# Side-chain replacements in a nanobody against an Enterococcus PTS EIIB protein

The target was a PTS EIIB type-2 domain-containing protein from Enterococcus.

Target sequence: MGFFQKKKNDASIQADAKPKTSNGKKYLIAVACRAGMGSSTLLHIKVKSVIEENGYPIETIHGNLDVLIGFTGDAFMSMADIAAEPDFQNKPYEVIGIQNIMSKEEIQGKLETFLETMQTK

Starting nanobody, numbered sequentially along the chain: EVQLAESGGGLVEPGGSLRLSCAASGRISDLKKVGWGRQAPGKQRELVATIFKSGVLWYVDSVKGRFTISRDNAKNTVYLQMNSLKPEDTAVYYCNAGGRLDDGSRIDSWGQGTQVTVSS

Predicted complex (target, then binder):
Amino acid sequence: MGFFQKKKNDASIQADAKPKTSNGKKYLIAVACRAGMGSSTLLHIKVKSVIEENGYPIETIHGNLDVLIGFTGDAFMSMADIAAEPDFQNKPYEVIGIQNIMSKEEIQGKLETFLETMQTK
Amino acid sequence: EVQLAESGGGLVEPGGSLRLSCAASGRISDLKKVGWGRQAPGKQRELVATIFKSGVLWYVDSVKGRFTISRDNAKNTVYLQMNSLKPEDTAVYYCNAGGRLDDGSRIDSWGQGTQVTVSS
């Protein structure tokens, strides 16, 4: 029986990520704002749209600022005023502020700057 | 729709080099991204290197500093220069082009693949 490699359904539940594999190399960005702000949901929808449209290797999680507790991902993204607060400086992840959450052009530019930053680390 | 054809795979010893080529049937300069993925036996296909329309380059960590992606828009061709090859690089390498166009349509095209085997 001939199988496509991609369609080969051997049904094996194998160990997924090995330490040397590239399978888990999508970057992770937390898109978050303060609780009760509807703008974080709109920002997240726009960010996901830009990621999909351009094929960036980025996954997102979305929530209020509590998602940053214990966060081990690559970046935190929010509106610019929140991103500029002292509590979010000097973090082990990148901090990305968006001035106009309706601007896909700004979001795309900021995401591409993030990708370039991660390539030089 | 863009049709993609890879070439340049082969058998090489560890530390060796190969250059992959991908010929495209459509204008690759109009696409949001072009690049390469690979699939090793028993693993999911993974992206390896990408050129975005803006010119930004992206590489998966395991190939940084060893692989170089480039394109020639006049020839509608994408290249992957692979240096310092390791056995872990053994995979079928696929050319990829895609992204969402302004009219909302999506392109996500993959070639048939070219085998790269790194073995002593």

All structures and binding changes described here were predicted by a computational model, not measured.

## Isoleucine 107 to valine

The first variant changed the nanobody's isoleucine 107 to valine, shortening a CDR3 residue that had no steady target contact. The model judged it less likely to bind than its parent, the starting design, which was retained. Val107 also made no steady contact, but the nanobody's Arg100 and Arg106 lost their salt bridges to the target's Glu52. The replacement may have acted indirectly, through the shape of the loop.

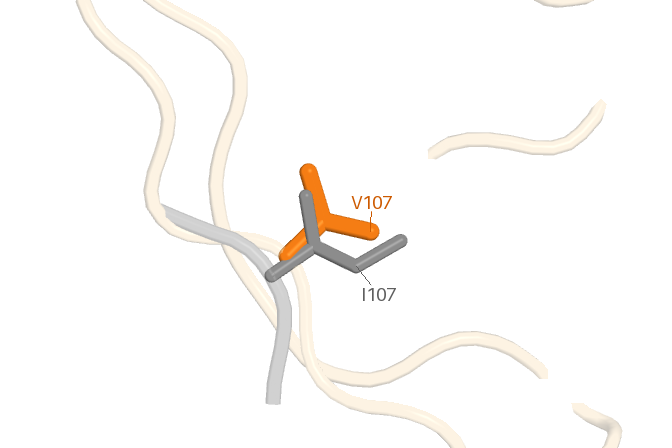
Isoleucine 107 to valine, with the old side chain (gray) overlaid on the new (orange); target residues, blue in these close-ups, are too distant to appear. Each close-up shows one of several predicted models, with close polar atoms joined by dashes; only those that persist from model to model count as bonds in the text.

## Phenylalanine 52 to leucine

In CDR2, phenylalanine 52 rested against the target's Tyr56 and Leu115. Changing it to leucine made binding much less likely, by the model, and the parent stayed. No reliable binding arrangement emerged. Leucine is hydrophobic but lacks a broad, flat face, so this site probably needed the ring's shape as well as its nonpolar character.

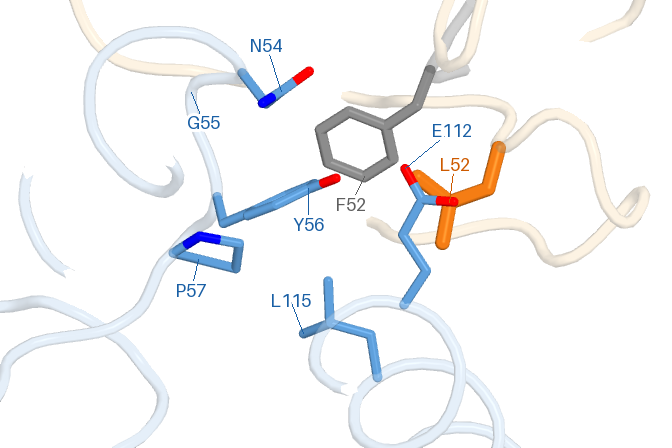
Phenylalanine 52 to leucine, near the target's Tyr56, Pro57 and Leu115.

## Tryptophan 58 to phenylalanine and arginine 106 to glutamate

Tryptophan 58 in CDR2, which lay against the target's Tyr27, Pro57 and Gln119, became phenylalanine. Arginine 106 in CDR3, salt-bridged to the target's Glu52, became glutamate. By the model, this variant was more likely to bind, and it became the parent.

Phe58 kept Tyr27 and Pro57, while Glu106 had no steady partner. The nanobody shifted, and its Arg45 gained a hydrogen bond to the target's Thr21. A smaller ring may have seated better, although the two replacements could not be credited separately.

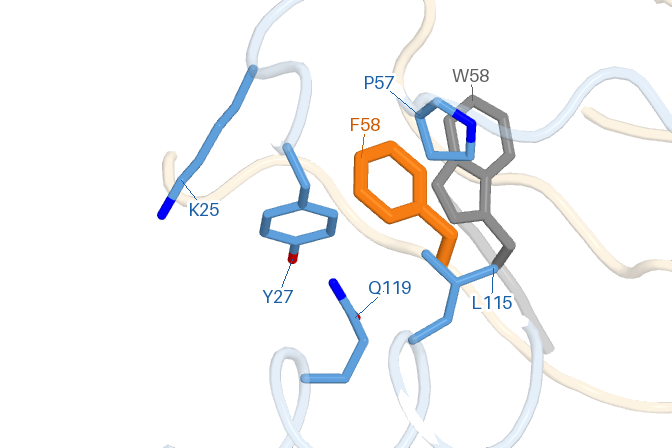
Tryptophan 58 to phenylalanine, near the target's Tyr27, Pro57 and Gln119.

## Phenylalanine 58 to tyrosine, tyrosine 59 to histidine and serine 105 to aspartate

Phenylalanine 58, on the target's Tyr27 and Pro57, became tyrosine. Tyrosine 59, whose backbone hydrogen-bonded to the target's Gln119, became histidine, and serine 105, without steady contacts, became aspartate. The modelled likelihood of binding fell sharply, so the parent was kept.

Tyr58 preserved the packing, and His59 added a hydrogen bond to Gln119. The nanobody's Gln44 and Asp108 reached the target's Lys20 and Lys18, respectively, while its Lys32 left the target's Asn54. These mostly retained or added contacts did not explain the decline.

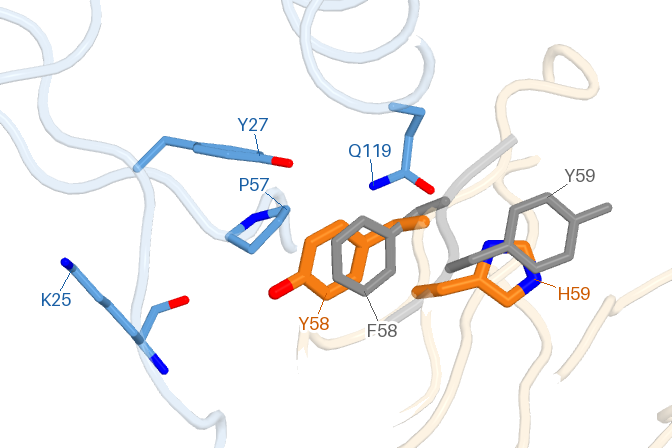
Phenylalanine 58 to tyrosine and tyrosine 59 to histidine, near the target's Tyr27, Pro57 and Gln119.

## Phenylalanine 52 to isoleucine, leucine 57 to tyrosine and tyrosine 59 to asparagine

Within CDR2, phenylalanine 52, now against the target's Tyr56 and Pro57, became isoleucine. Leucine 57, which grazed the target's Gln119, became tyrosine, and tyrosine 59, bonded to that glutamine through its backbone, became asparagine. The model found this variant far less likely to bind, and it was dropped. Its position on the target was uncertain. Losing the ring at 52 was a plausible cause, given the leucine result, but was not isolated here.

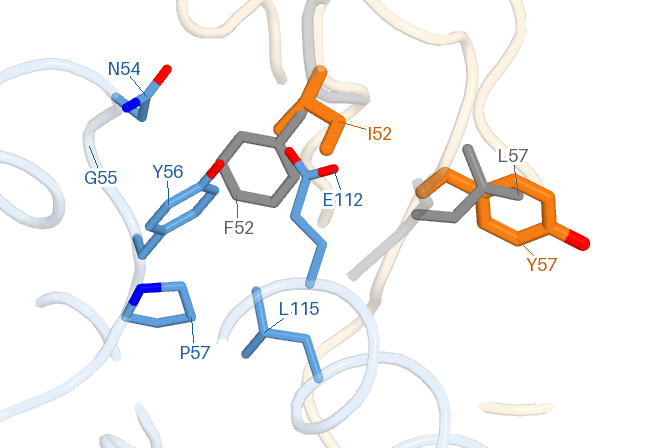
Phenylalanine 52 to isoleucine and leucine 57 to tyrosine, overlaid on the parent's pose near the target's Tyr56, Pro57 and Leu115.

## Lysine 33 to serine and aspartate 108 to glutamate

Lysine 33 in CDR1, which lay on the target's Gly55, became serine, and aspartate 108 in CDR3, with no steady partner, became glutamate. Binding was predicted to be much less likely, leaving the parent in place.

Ser33 only brushed the target's Asn54 and Gly55, and Glu108 remained unpaired. The nanobody moved, bringing its Lys32 against the target's Glu53 but losing the contacts of its Arg45 and Leu47 with target residues 21 to 23. Serine was perhaps too short to cover Gly55.

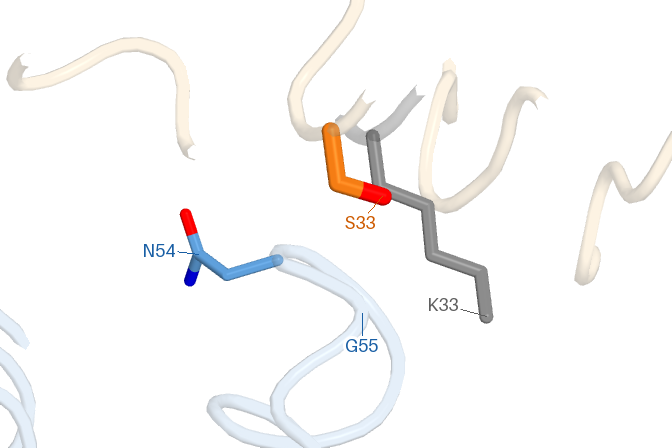
Lysine 33 to serine, beside the target's Asn54 and Gly55.

## Arginine 100 to lysine

Arginine 100 in CDR3 formed salt bridges with the target's Glu52 and Glu53, and also held Glu53 through packing and a hydrogen bond between backbones. With lysine in its place, the variant was about as likely to bind, by the model, and the parent was unchanged.

Lys100 kept every interaction with Glu53 but not the bridge to Glu52, and the nanobody's Gln44 met the target's Lys20. Either long, positive side chain apparently suited this acidic stretch of helix.

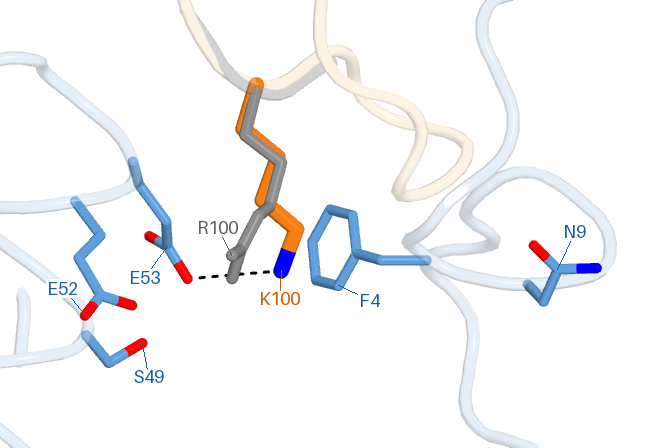
Arginine 100 to lysine, near the target's Glu52 and Glu53.

## Phenylalanine 58 to methionine and aspartate 108 to alanine

Phenylalanine 58, against the target's Tyr27 and Pro57, became methionine, while aspartate 108, lacking steady contacts, became alanine. The model rated the pair far less likely to bind, and neither was kept. It could not place the nanobody with confidence. Flexible methionine may have been a poor substitute for a rigid ring, though Ala108 could also have contributed.

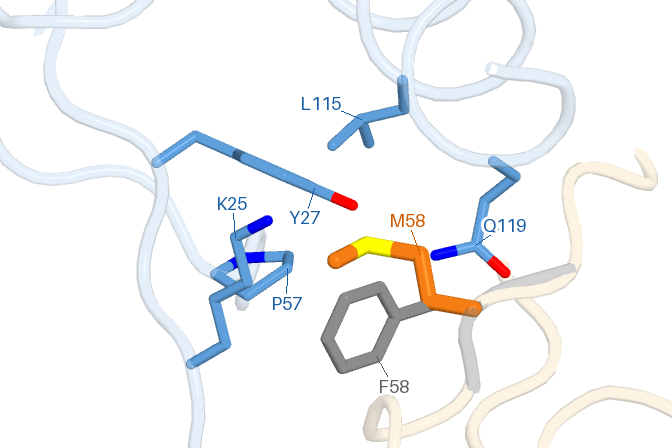
Phenylalanine 58 to methionine, overlaid on the parent's pose near the target's Tyr27 and Pro57.

## Lysine 32 to histidine and lysine 33 to leucine

In CDR1, lysine 32 touched the target's Asn54 and lysine 33 its Gly55. They became histidine and leucine, respectively. The predicted chance of binding dropped steeply, and the parent stood. No dependable pose was found. Shorter side chains, or the loss of two positive charges near the target's glutamates, might have been responsible.

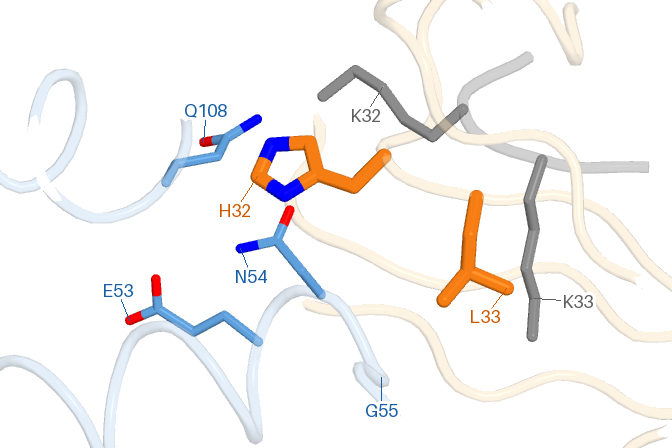
Lysine 32 to histidine and lysine 33 to leucine, near the target's Glu53, Asn54 and Gly55.

## Lysine 33 to methionine and aspartate 108 to glycine

Lysine 33, on the target's Gly55, became methionine, and the unpaired aspartate 108 became glycine. This variant was much less likely to bind, by the model, and was set aside.

Met33 made only glancing contact with the target's Asn54 and Gly55, and Gly108 made no steady contact. The nanobody's Arg100 lost its backbone hydrogen bond to the target's Glu53. Glycine may have loosened CDR3, and length alone evidently did not secure packing at 33.

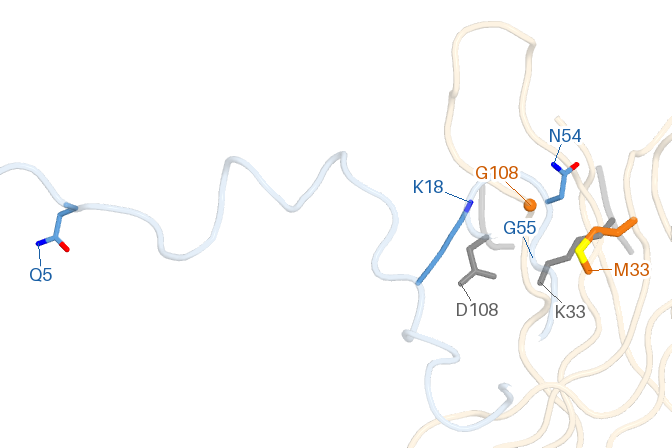
Lysine 33 to methionine and aspartate 108 to glycine, with the target's Lys18, Asn54 and Gly55.

## Lysine 33 to phenylalanine

Lysine 33, still against the target's Gly55, was changed to phenylalanine. The model considered the variant more likely to bind, making it the new parent.

Phe33 also lay on Gly55, while the nanobody shifted and its Arg45 lost the hydrogen bond to the target's Thr21. Glycine leaves its backbone exposed, and a flat ring probably covered that surface better than a flexible chain. A positive charge at 33 was not required.

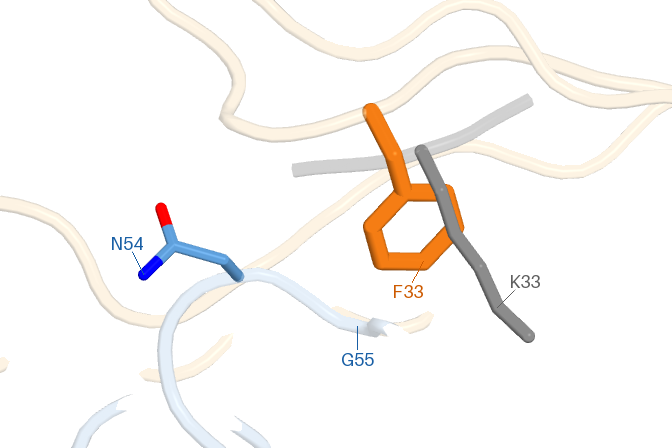
Lysine 33 to phenylalanine, beside the target's Asn54 and Gly55.

## Phenylalanine 33 to serine and phenylalanine 52 to tyrosine

Phenylalanine 33, on the target's Gly55, became serine. Phenylalanine 52, spanning the target's Gly55, Tyr56 and Pro57, became tyrosine. Modelled binding became far less likely, and the parent kept both phenylalanines.

Ser33 merely grazed the target's Asn54. Tyr52 stayed on Tyr56 and hydrogen-bonded to the Gly55 backbone, but left Pro57. In the shifted pose, the nanobody's Trp110 met the target's Thr21. The new contacts apparently did not repay the lost packing on this loop.

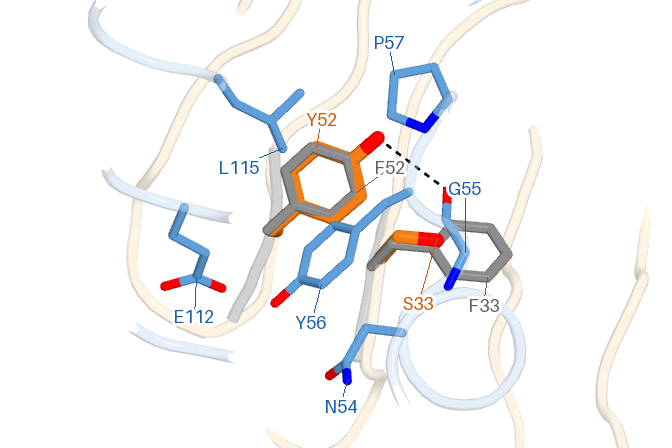
Phenylalanine 52 to tyrosine and phenylalanine 33 to serine, along the target's Asn54, Gly55, Tyr56 and Pro57.

## Phenylalanine 58 to valine and arginine 100 to asparagine

Phenylalanine 58, now touching the target's Lys26, Tyr27 and Pro57, became valine. Arginine 100, paired with the target's Glu53, became asparagine. By the model, the result was much less likely to bind, so the parent remained.

The pose changed, and Val58 lay against the target's Leu115 and Gln119 instead. Asn100 retained the packing and backbone bond to Glu53 but, being neutral, lost the salt bridge. Either the missing ring or the missing charge could have mattered.

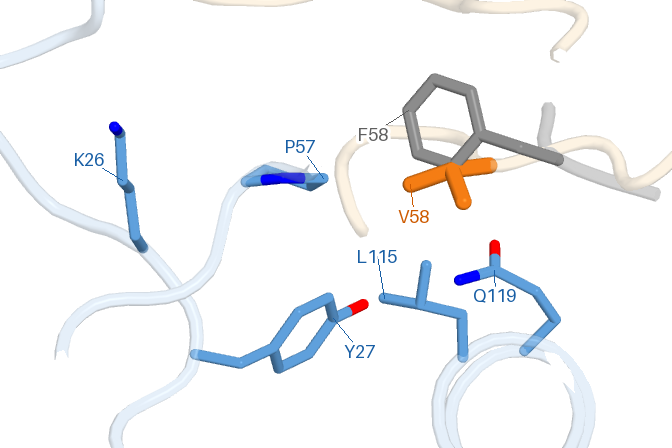
Phenylalanine 58 to valine, among the target's Tyr27, Pro57, Leu115 and Gln119.

## Arginine 100 to lysine, glutamate 106 to arginine and isoleucine 107 to valine

In CDR3, arginine 100, paired with the target's Glu53, became lysine. Glutamate 106 returned to arginine and isoleucine 107 became valine; neither old residue had a steady contact. Together these made binding more likely, by the model, and all three passed into the new parent.

The nanobody shifted, Lys100 kept its hold on Glu53, and Arg106 formed salt bridges to the target's Glu52 and Glu53. Val107 stayed clear of the target. Restoring a positive charge beside two glutamates was a plausible explanation, though not tested alone. The lysine had earlier been neutral and the valine unfavorable, so those predictions did not simply carry over to this combination.

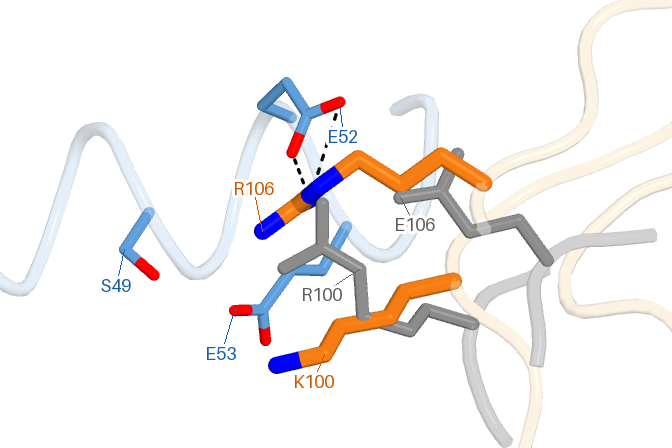
Arginine 100 to lysine and glutamate 106 to arginine, near the target's Glu52 and Glu53.

## Phenylalanine 33 to arginine, phenylalanine 58 to tryptophan and lysine 100 to arginine

Phenylalanine 33, on the target's Gly55, became arginine. Phenylalanine 58, on the target's Tyr27 and Pro57, became tryptophan, and lysine 100, paired with the target's Glu53, became arginine. The model made this variant far less likely to bind, and it was discarded.

Arg33 and Arg100 preserved their predecessors' contacts. In a shifted pose, Trp58 exchanged Tyr27 for the target's Gln119, and the nanobody's Phe52 moved from Pro57 to the target's Leu115. The bulkier ring may have displaced CDR2, and losing Phe33 may have added to the cost.

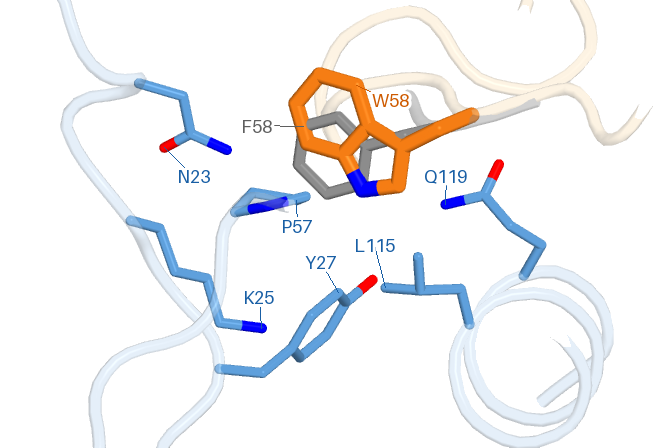
Phenylalanine 58 to tryptophan, near the target's Tyr27, Pro57 and Gln119.

## Phenylalanine 52 to aspartate

Phenylalanine 52, against the target's Tyr56 and Pro57, was changed to aspartate. Binding was much less likely, by the model, and the parent was retained. No credible pose resulted. A short, charged group was probably ill suited to this largely nonpolar patch, where even leucine had not sufficed.

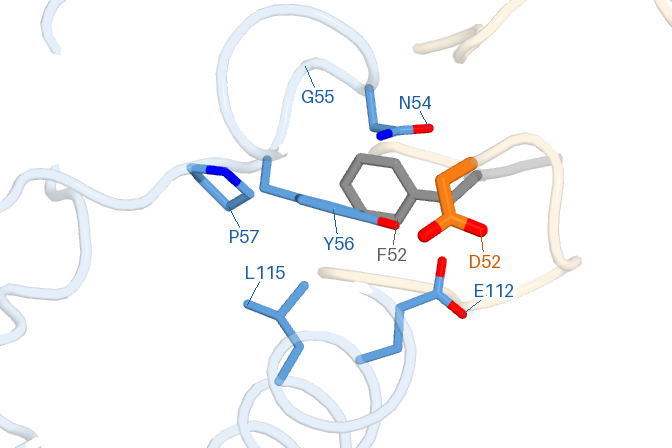
Phenylalanine 52 to aspartate, overlaid on the parent's pose near the target's Tyr56, Pro57 and Leu115.

## Lysine 32 to asparagine and phenylalanine 33 to serine

Lysine 32, against the target's Asn54, became asparagine, and phenylalanine 33, against its Gly55, became serine. The predicted likelihood of binding declined greatly, and the parent stayed.

Asn32 kept its contact, but Ser33 left Gly55 and only skimmed Asn54. As the nanobody moved, its Lys100 and Arg106 lost salt bridges to the target's Glu53 and Glu52, respectively. This suggested that CDR1 packing helped to position CDR3.

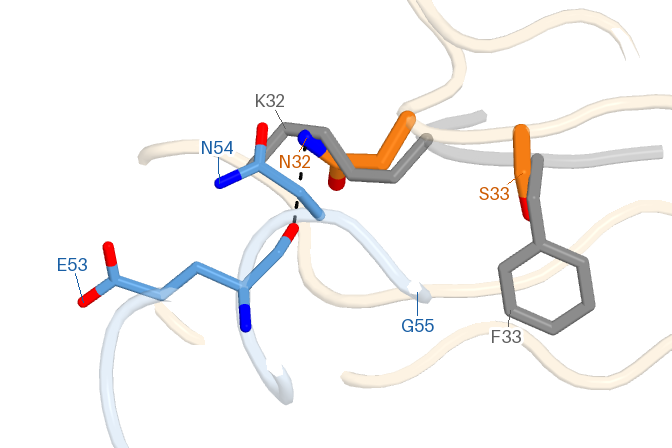
Lysine 32 to asparagine and phenylalanine 33 to serine, near the target's Glu53, Asn54 and Gly55.

## Phenylalanine 33 to valine and glycine 99 to glutamine

Phenylalanine 33, on the target's Gly55, became valine, and glycine 99 in CDR3, which grazed the target's Glu53, became glutamine. The model judged the variant far less likely to bind, and neither replacement was adopted.

Val33 scarcely reached the target's Asn54, and Gln99 had no steady partner. In the altered pose, the nanobody's Arg106 hydrogen-bonded to the backbone of the target's Glu52, but its Lys100 lost all contact with Glu53. Valine was probably too small to cover Gly55, and replacing glycine may have distorted CDR3.

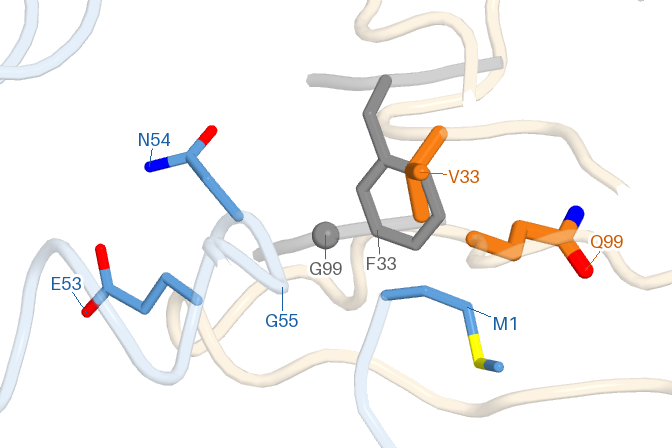
Phenylalanine 33 to valine and glycine 99 to glutamine, near the target's Glu53, Asn54 and Gly55.

## The resulting design and the target's preferences

The best design carried four net replacements: lysine 33 to phenylalanine, tryptophan 58 to phenylalanine, arginine 100 to lysine and isoleucine 107 to valine. By the model, it was far more likely to bind than the starting nanobody, and its interface was predicted with confidence.

Final sequence: EVQLAESGGGLVEPGGSLRLSCAASGRISDLKFVGWGRQAPGKQRELVATIFKSGVLFYVDSVKGRFTISRDNAKNTVYLQMNSLKPEDTAVYYCNAGGKLDDGSRVDSWGQGTQVTVSS

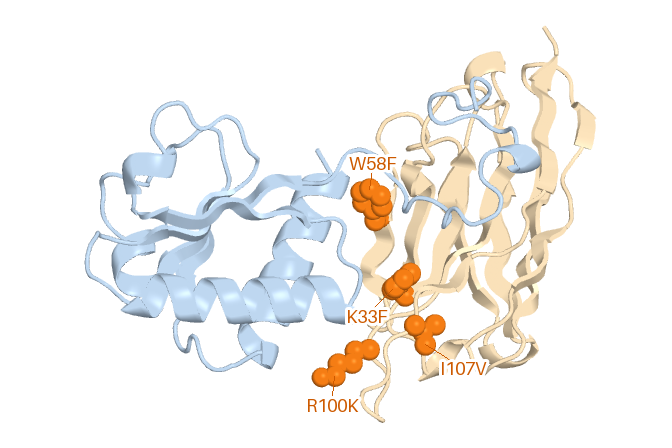
The final complex, with the target pale blue, the nanobody pale orange and side chains that differ from the start as orange spheres.

The predictions favored three nanobody phenylalanines around the target's loop from Gly55 to Pro57: Phe33 on Gly55, Phe52 on Tyr56 and Pro57, and Phe58 on Pro57 and the Tyr27 of a nearby strand. Single replacements supported the rings at 33 and 52, whereas the evidence at 58 came only from combinations.

They also favored long, positive side chains at nanobody positions 100 and 106, facing the target's Glu52 and Glu53, with lysine and arginine about equal at 100 when compared directly. Around this core, the nanobody's Lys32 met the target's Asn54 and its Trp110 the target's Ser22. Its Ser54, Val56, Tyr59 and Lys64 lined the target helix bearing Glu112, Glu116 and Gln119. None of these supporting positions was tested alone.

The predictions argued against giving up the ring at 52 and, less directly, against small or aliphatic side chains at 33 and 58 or trading their packing for extra polar contacts. CDR3 residues with little target contact also called for care, since changes there coincided with lost bonds to the two glutamates.